Interviewer: The target is a bacterial DUF6924 domain-containing protein: MKNLPQTDDSLVVRTDFSNAAAWDAIRSAIDEPAGEFKAYVEWISDPGYDGLTPEQLRPFAPAGSGINYLFIVDQITITHPEHPVLVLDLSAEPGRTFRVVPSALADVENNLSIANMEFADFADSVEPDGIFRGFSQS

The starting design is a 76-residue minibinder: GEETEEAKKERKYEKLTEKTIRYAREILEKTGKSEEEAEEILEEMRDVLEEILKNVTDDRDIFEIAKAVFMYFLSQ

A model of the two together, with the target as the first chain:
């Protein structure tokens, strides 16, 4: 298995291949513009990653690769009604995670990819269930 | 070397500008404009956005700034 690609886009890595229709629906939801710009992602749908945990994925994005975080579509993303995508830190606190709903993924992607916000800014802002659903306006 | 706060801000604004231009190009390709017309619009958009970002003193809303410039040029 090859290392994850180095690209200007953020990576969305598929680790659950049990439901192709859900995968397609989740991709469409992520691609939909929602308030801010669209998310700029590269889809990684290699069956070789099926069932891998975040710890098992980390070696494929080694230090110096330029990959500072990953979006991961795993079993929870596929099966949960809100399809929360796992976000994995590979830089500031390697191994730290939170989840983001597809409709708010562009907010995370845009701000992390240009270094306007830190991973912790989102990870500290999740709701009690660990899911970021967008910036609060209340 | 370690980046200064000013260098980090400049790189952030360059990345925002490139994302804005990339998205605008994708939209213009769908409208059927000639390549020449699209590039003229994108060059003007880049110039305006870069000028606005040079004068920003509070960058909490930089995506709103980029969106406003984007909508202005693509509504023509």
């Amino acid at each position: 298995m090859k290392n994850l690609p180095q690209t200007d886009d953020s990576l969305v890595v598929r680790t659950d291949f049990s439901n192709a229709a859900a995968w397609d629906a989740i991709r469409s939801a992520i691609d939909e513009p929602a308030g801010e710009f669209k998310a700029y992602v590269e889809w990684i749908s290699d069956p070789g990653y099926d069932g891998l945990t975040p710890e098992q994925l980390r070696p494929f994005a080694p230090a110096g690769s330029g990959i500072n975080y990953l979006f991961i579509v795993d079993q929870i993303t596929i099966t949960h009604p809100e399809h929360p995508v796992l976000v994995l830190d590979l830089s500031a606190e390697p191994g730290r995670t939170f989840r983001v709903v597809p409709s708010a993924l562009a907010d995370v992607e845009n701000n992390l990819s240009i270094a306007n916000m830190e991973f912790a800014d989102f990870a500290d802002s999740v709701e009690p269930d660990g899911i970021f659903r967008g910036f609060s306006q209340s | 070397g370690e980046e200064t706060e000013e260098a980090k801000k400049e790189r952030k604004y360059e990345k925002l500008t490139e994302k804005t231009i990339r998205y605008a190009r994708e939209i213009l390709e769908k409208t059927g404009k000639s390549e020449e017309e699209a590039e003229e619009i994108l060059e003007e958009m880049r110039d305006v956005l870069e000028e606005i970002l040079k004068n920003v003193t509070d960058d909490r809303d930089i995506f709103e700034i980029a969106k406003a410039v984007f909508m202005y040029f693509l509504s023509q």

How does it sit on the target?

Designer: All structures and binding effects here are a model's predictions, presumably reasonable but unmeasured. The binder uses helices 1 and 3. Its K12, K15, L16, K19 and F63 surround target I114, while its T20, Y23 and A66 meet F37 on a target loop. Binder K19, R22 and E26 form salt bridges with target E109, D9 and K38, respectively.

Interviewer: What happens in the first trial, with E26L and D59L?

Designer: Predicted affinity falls sharply, and the binder cannot be placed reliably. Leucine cannot keep E26's salt bridge to target K38, while D59, in a binder loop, only grazes target N116 to begin with. Either substitution could be responsible.

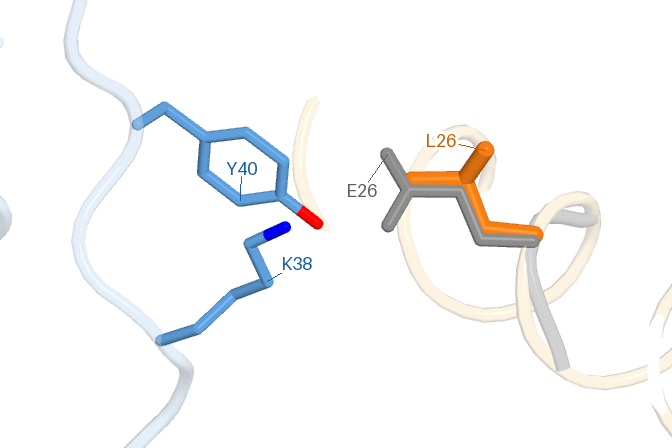
E26L laid onto the earlier pose near target K38 and Y40, with the old side chain gray, the new one orange and target residues blue. Only one of the repeated predictions is pictured each time, with dashes for its possible hydrogen bonds; the text goes by what most predictions agree on, which may be fewer bonds.

Interviewer: What about K15W, on helix 1?

Designer: The modelled interface deteriorates badly. The lysine rests against target I114, and with tryptophan no dependable pose emerges. A rigid, bulky ring may fit poorly where a flexible chain lies.

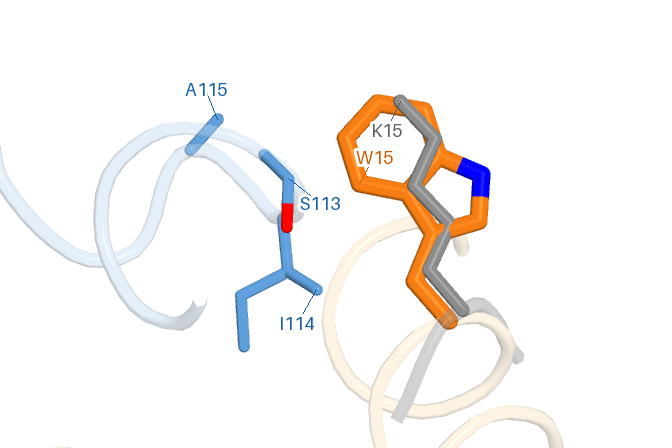
K15W beside target S113, I114 and A115.

Interviewer: And I62L with F63I, on helix 3?

Designer: Predicted affinity falls. Position 62 stays marginal, but 63 leaves target N110, N111 and I114 for F37, which binder F70 also reaches. Uncovering that target helix is a plausible cost, though the substitutions are not separated.

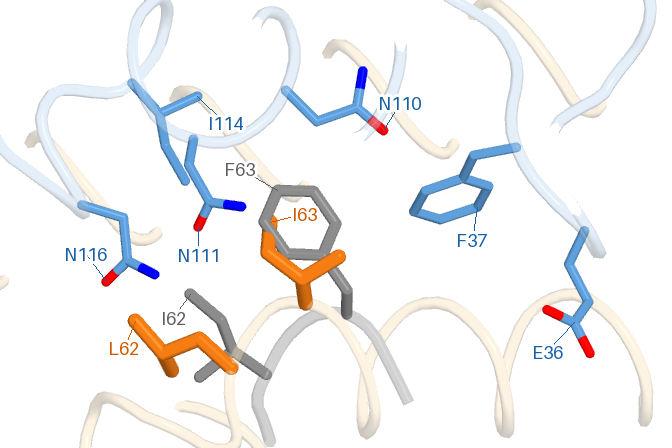
F63I and I62L with target E36, F37, N110, N111, I114 and N116.

Interviewer: How does E26I fare with F63R?

Designer: Predicted affinity drops steeply, leaving no trustworthy pose. The pair removes the bridge to target K38 and puts a charge where a ring covers target I114. Both could hurt.

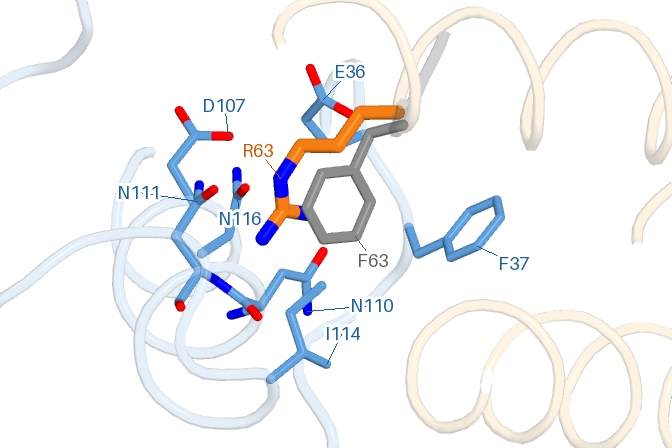
F63R laid onto the earlier pose near target E36, F37, D107, N110, N111, I114 and N116.

Interviewer: What do K15M and A66I do?

Designer: The modelled interface deteriorates greatly, and the binder's placement becomes uncertain. In the current lead, K15 touches target I114 and A66 touches target F37. Branched isoleucine might crowd F37, but the methionine could matter too.

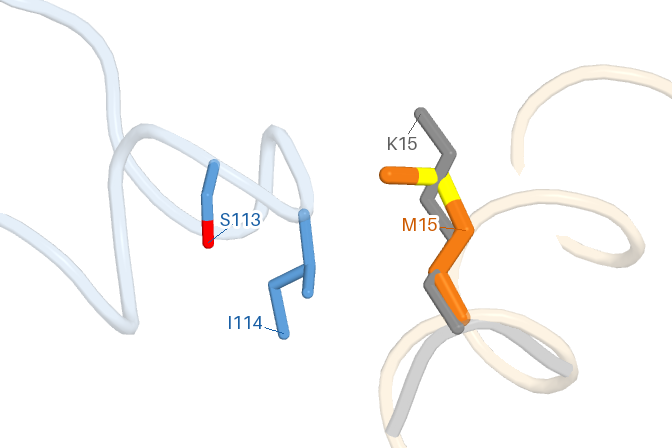
K15M beside target S113 and I114.

Interviewer: And the charge reversal K67E, on helix 3?

Designer: It lowers predicted affinity. The lysine just brushes target F37, whereas the glutamate lies against target E36. Repulsion between the acids is the likely reason.

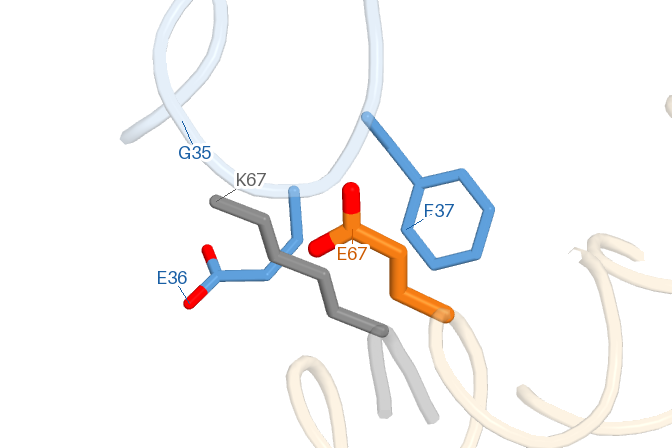
K67E near target G35, E36 and F37.

Interviewer: What does E26I do alone?

Designer: Predicted affinity falls a long way. The salt bridge to target K38 disappears, and isoleucine finds no lasting contact in exchange. This substitution is therefore damaging even without F63R.

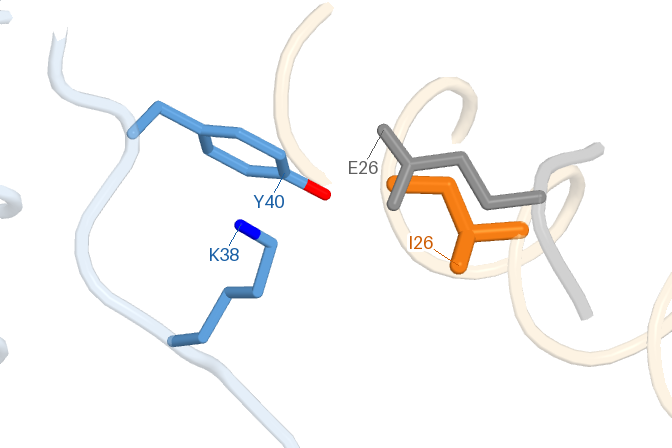
E26I near target K38 and Y40.

Interviewer: How about F63L?

Designer: Predicted affinity is essentially unchanged. Leucine keeps the contacts with target N110, N111 and I114, and binder F70 gains one with target F37. An aromatic ring seems unnecessary at 63 if a hydrophobic side chain covers the same patch. The starting design remains the current lead.

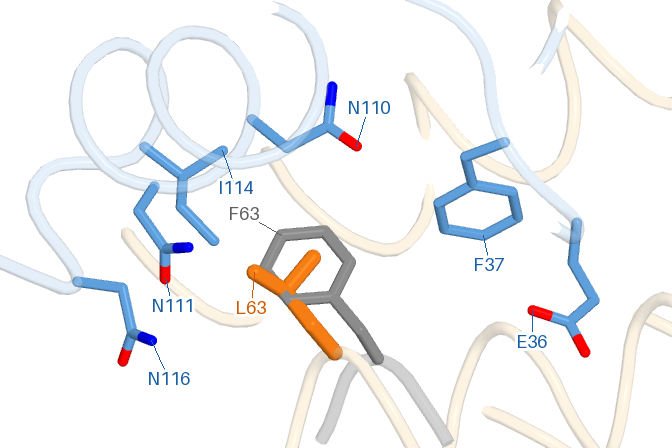
F63L with target E36, F37, N110, N111, I114 and N116.

Interviewer: What comes of F70M with M71Q, further along helix 3?

Designer: The modelled interface improves. Neither original residue touches the target consistently, but M70 settles against target F37, while Q71 has no stable partner. Flexible methionine may reach the ring more easily, although the credit belongs to the pair. Both substitutions are carried forward in the current lead.

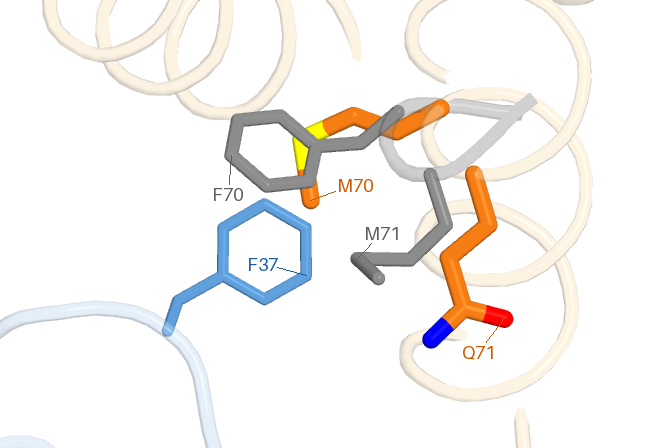
F70M and M71Q with target F37.

Interviewer: On that background, what about I62W and F63E?

Designer: Predicted affinity falls heavily, with no convincing pose. In the current lead, F63 contacts target F37, N110, N111 and I114, and I62 skims target N116. Burying an acid between F37 and I114 is probably costly, and tryptophan may add crowding.

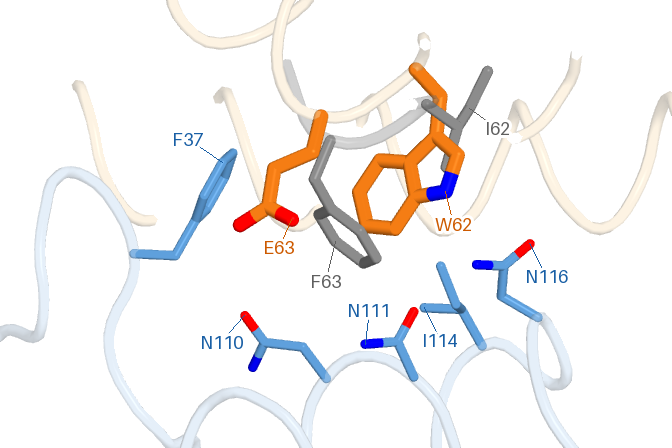
F63E and I62W with target F37, N110, N111, I114 and N116.

Interviewer: And T20R on helix 1, with E64Q on helix 3?

Designer: The modelled interface deteriorates markedly. Arginine keeps threonine's contact with target F37 and adds a hydrogen bond to the backbone of target E36, while position 64 stays uninvolved. Other contacts appear, but binder L16 loses target I114, and binder E26 loses target Y40, which it touches in the current lead. Perhaps the long arginine shifts the fit, costing more than the new contacts repay.

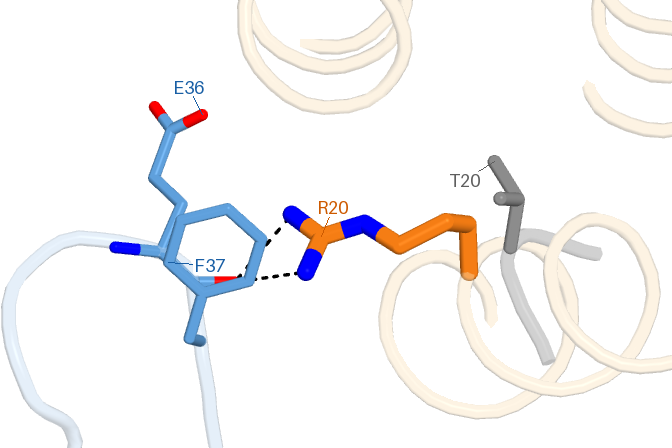
T20R beside target E36 and F37.

Interviewer: What does K12D do, early in helix 1?

Designer: Predicted affinity plunges, and the binder has no reliable placement. K12 lies against target I114 and N116 and hydrogen-bonds to the latter. Short, negative aspartate presumably supplies neither the reach nor the hydrogen-bond donor.

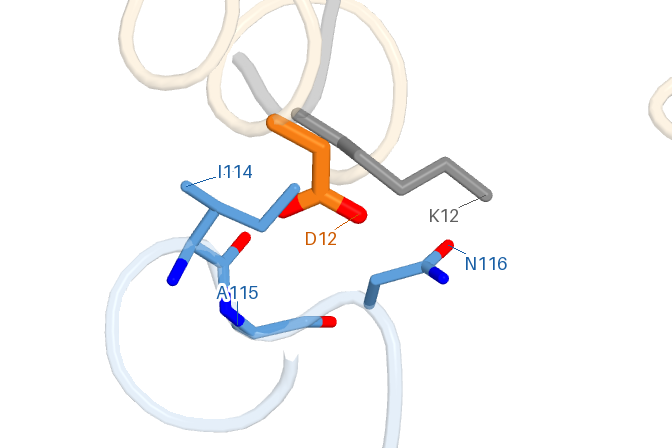
K12D near target I114, A115 and N116.

Interviewer: How does the trial of R22H with M70I go?

Designer: There is a large fall in predicted affinity. Histidine still meets target Y40 and isoleucine still meets target F37, but R22's salt bridge to target D9 is gone, as is binder E26's contact with Y40. The lost bridge is a reasonable suspect, though M70I may contribute.

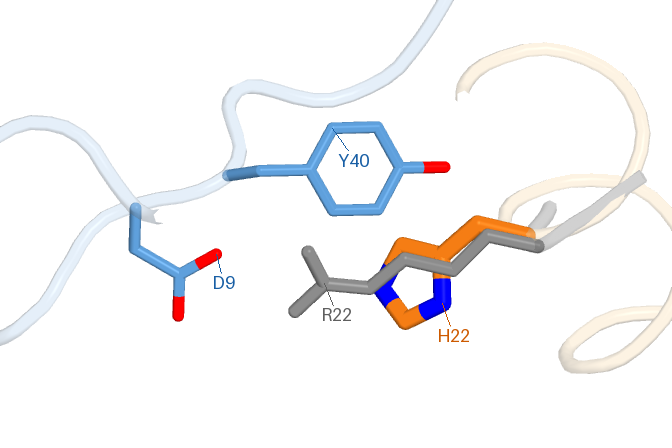
R22H with target D9 and Y40.

Interviewer: And K12S together with E26I?

Designer: The modelled interface deteriorates severely, and no clear pose remains. Serine is probably too short to replace K12 against target I114 and N116, and isoleucine cannot pair with target K38. Since E26I already hurts the starting design, serine's share is unknown.

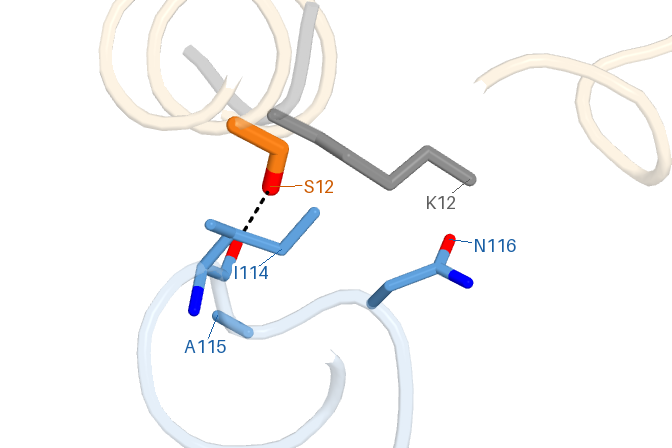
K12S near target I114, A115 and N116.

Interviewer: What about E26A?

Designer: Predicted affinity falls. Alanine gives up target K38 and Y40, while binder Y23 gains contact with target E36 and a hydrogen bond to its backbone. That may cushion the loss, which is milder than with E26I, though the backgrounds differ.

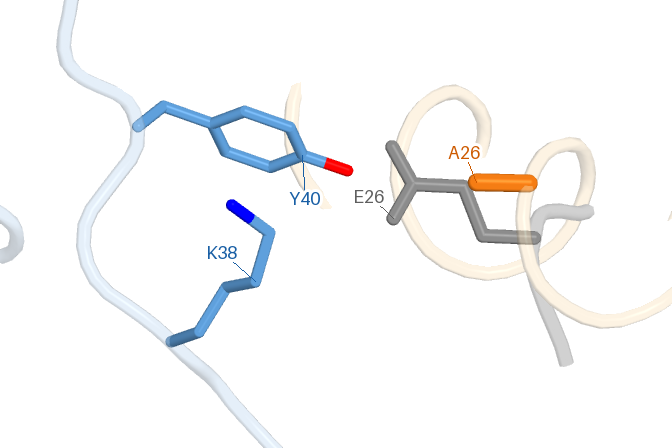
E26A near target K38 and Y40.

Interviewer: And Y23A, on helix 1?

Designer: Predicted affinity rises, and this becomes the current lead. Tyrosine touches target F37 and K38 and has a backbone hydrogen bond with target Y40; alanine keeps only F37. Binder K19 now reaches F37, and binder K67 meets target E36 and F37. Binder E26 loses both K38 and Y40, so its salt bridge is dispensable here. Removing the bulky ring may let both helices settle around the target loop.

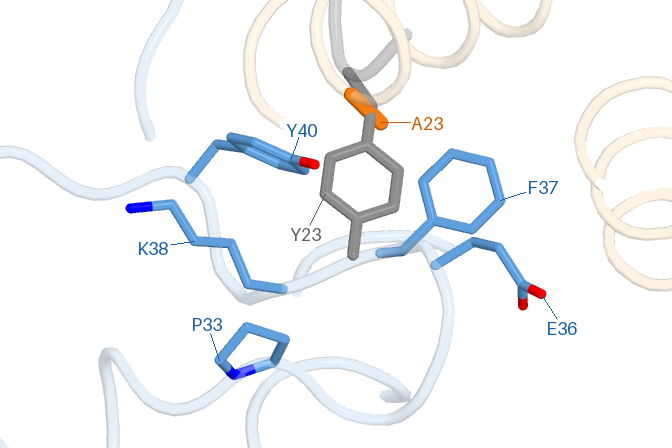
Y23A with target P33, E36, F37, K38 and Y40.

Interviewer: Which design is best overall?

Designer: The one carrying Y23A, F70M and M71Q: GEETEEAKKERKYEKLTEKTIRAAREILEKTGKSEEEAEEILEEMRDVLEEILKNVTDDRDIFEIAKAVMQYFLSQ

Its modelled interface is confidently placed and greatly improved over the start. In it, binder I27 and M70 also touch target E36, and Q71 hydrogen-bonds to that residue.

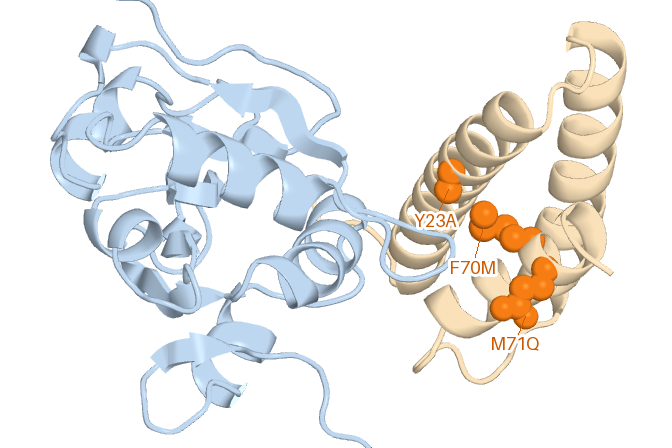
The final complex, with the target pale blue, the binder pale orange and the side chains of Y23A, F70M and M71Q as orange spheres.

Interviewer: So what does this target want from a binder?

Designer: The predictions favor snug packing around target I114 and F37. For I114, that means long lysines at binder positions 12, 15 and 19, leucine at 16, and phenylalanine at 63, where leucine does about as well in the starting design. For F37, they favor small residues at 20, 23 and 66, with the M70 and Q71 pair alongside. Around these patches, binder K12 hydrogen-bonds to target N116, and positive K19 and R22 pair with target E109 and D9.

The predictions argue against an acid at binder position 12 or 67 and tryptophan at 15. Charge at 63, bulk at 20 or 66, and histidine at 22 also look unfavorable, on the weaker evidence of paired substitutions. Glutamate is favored at 26 while Y23 is present, and its value beside A23 is untested.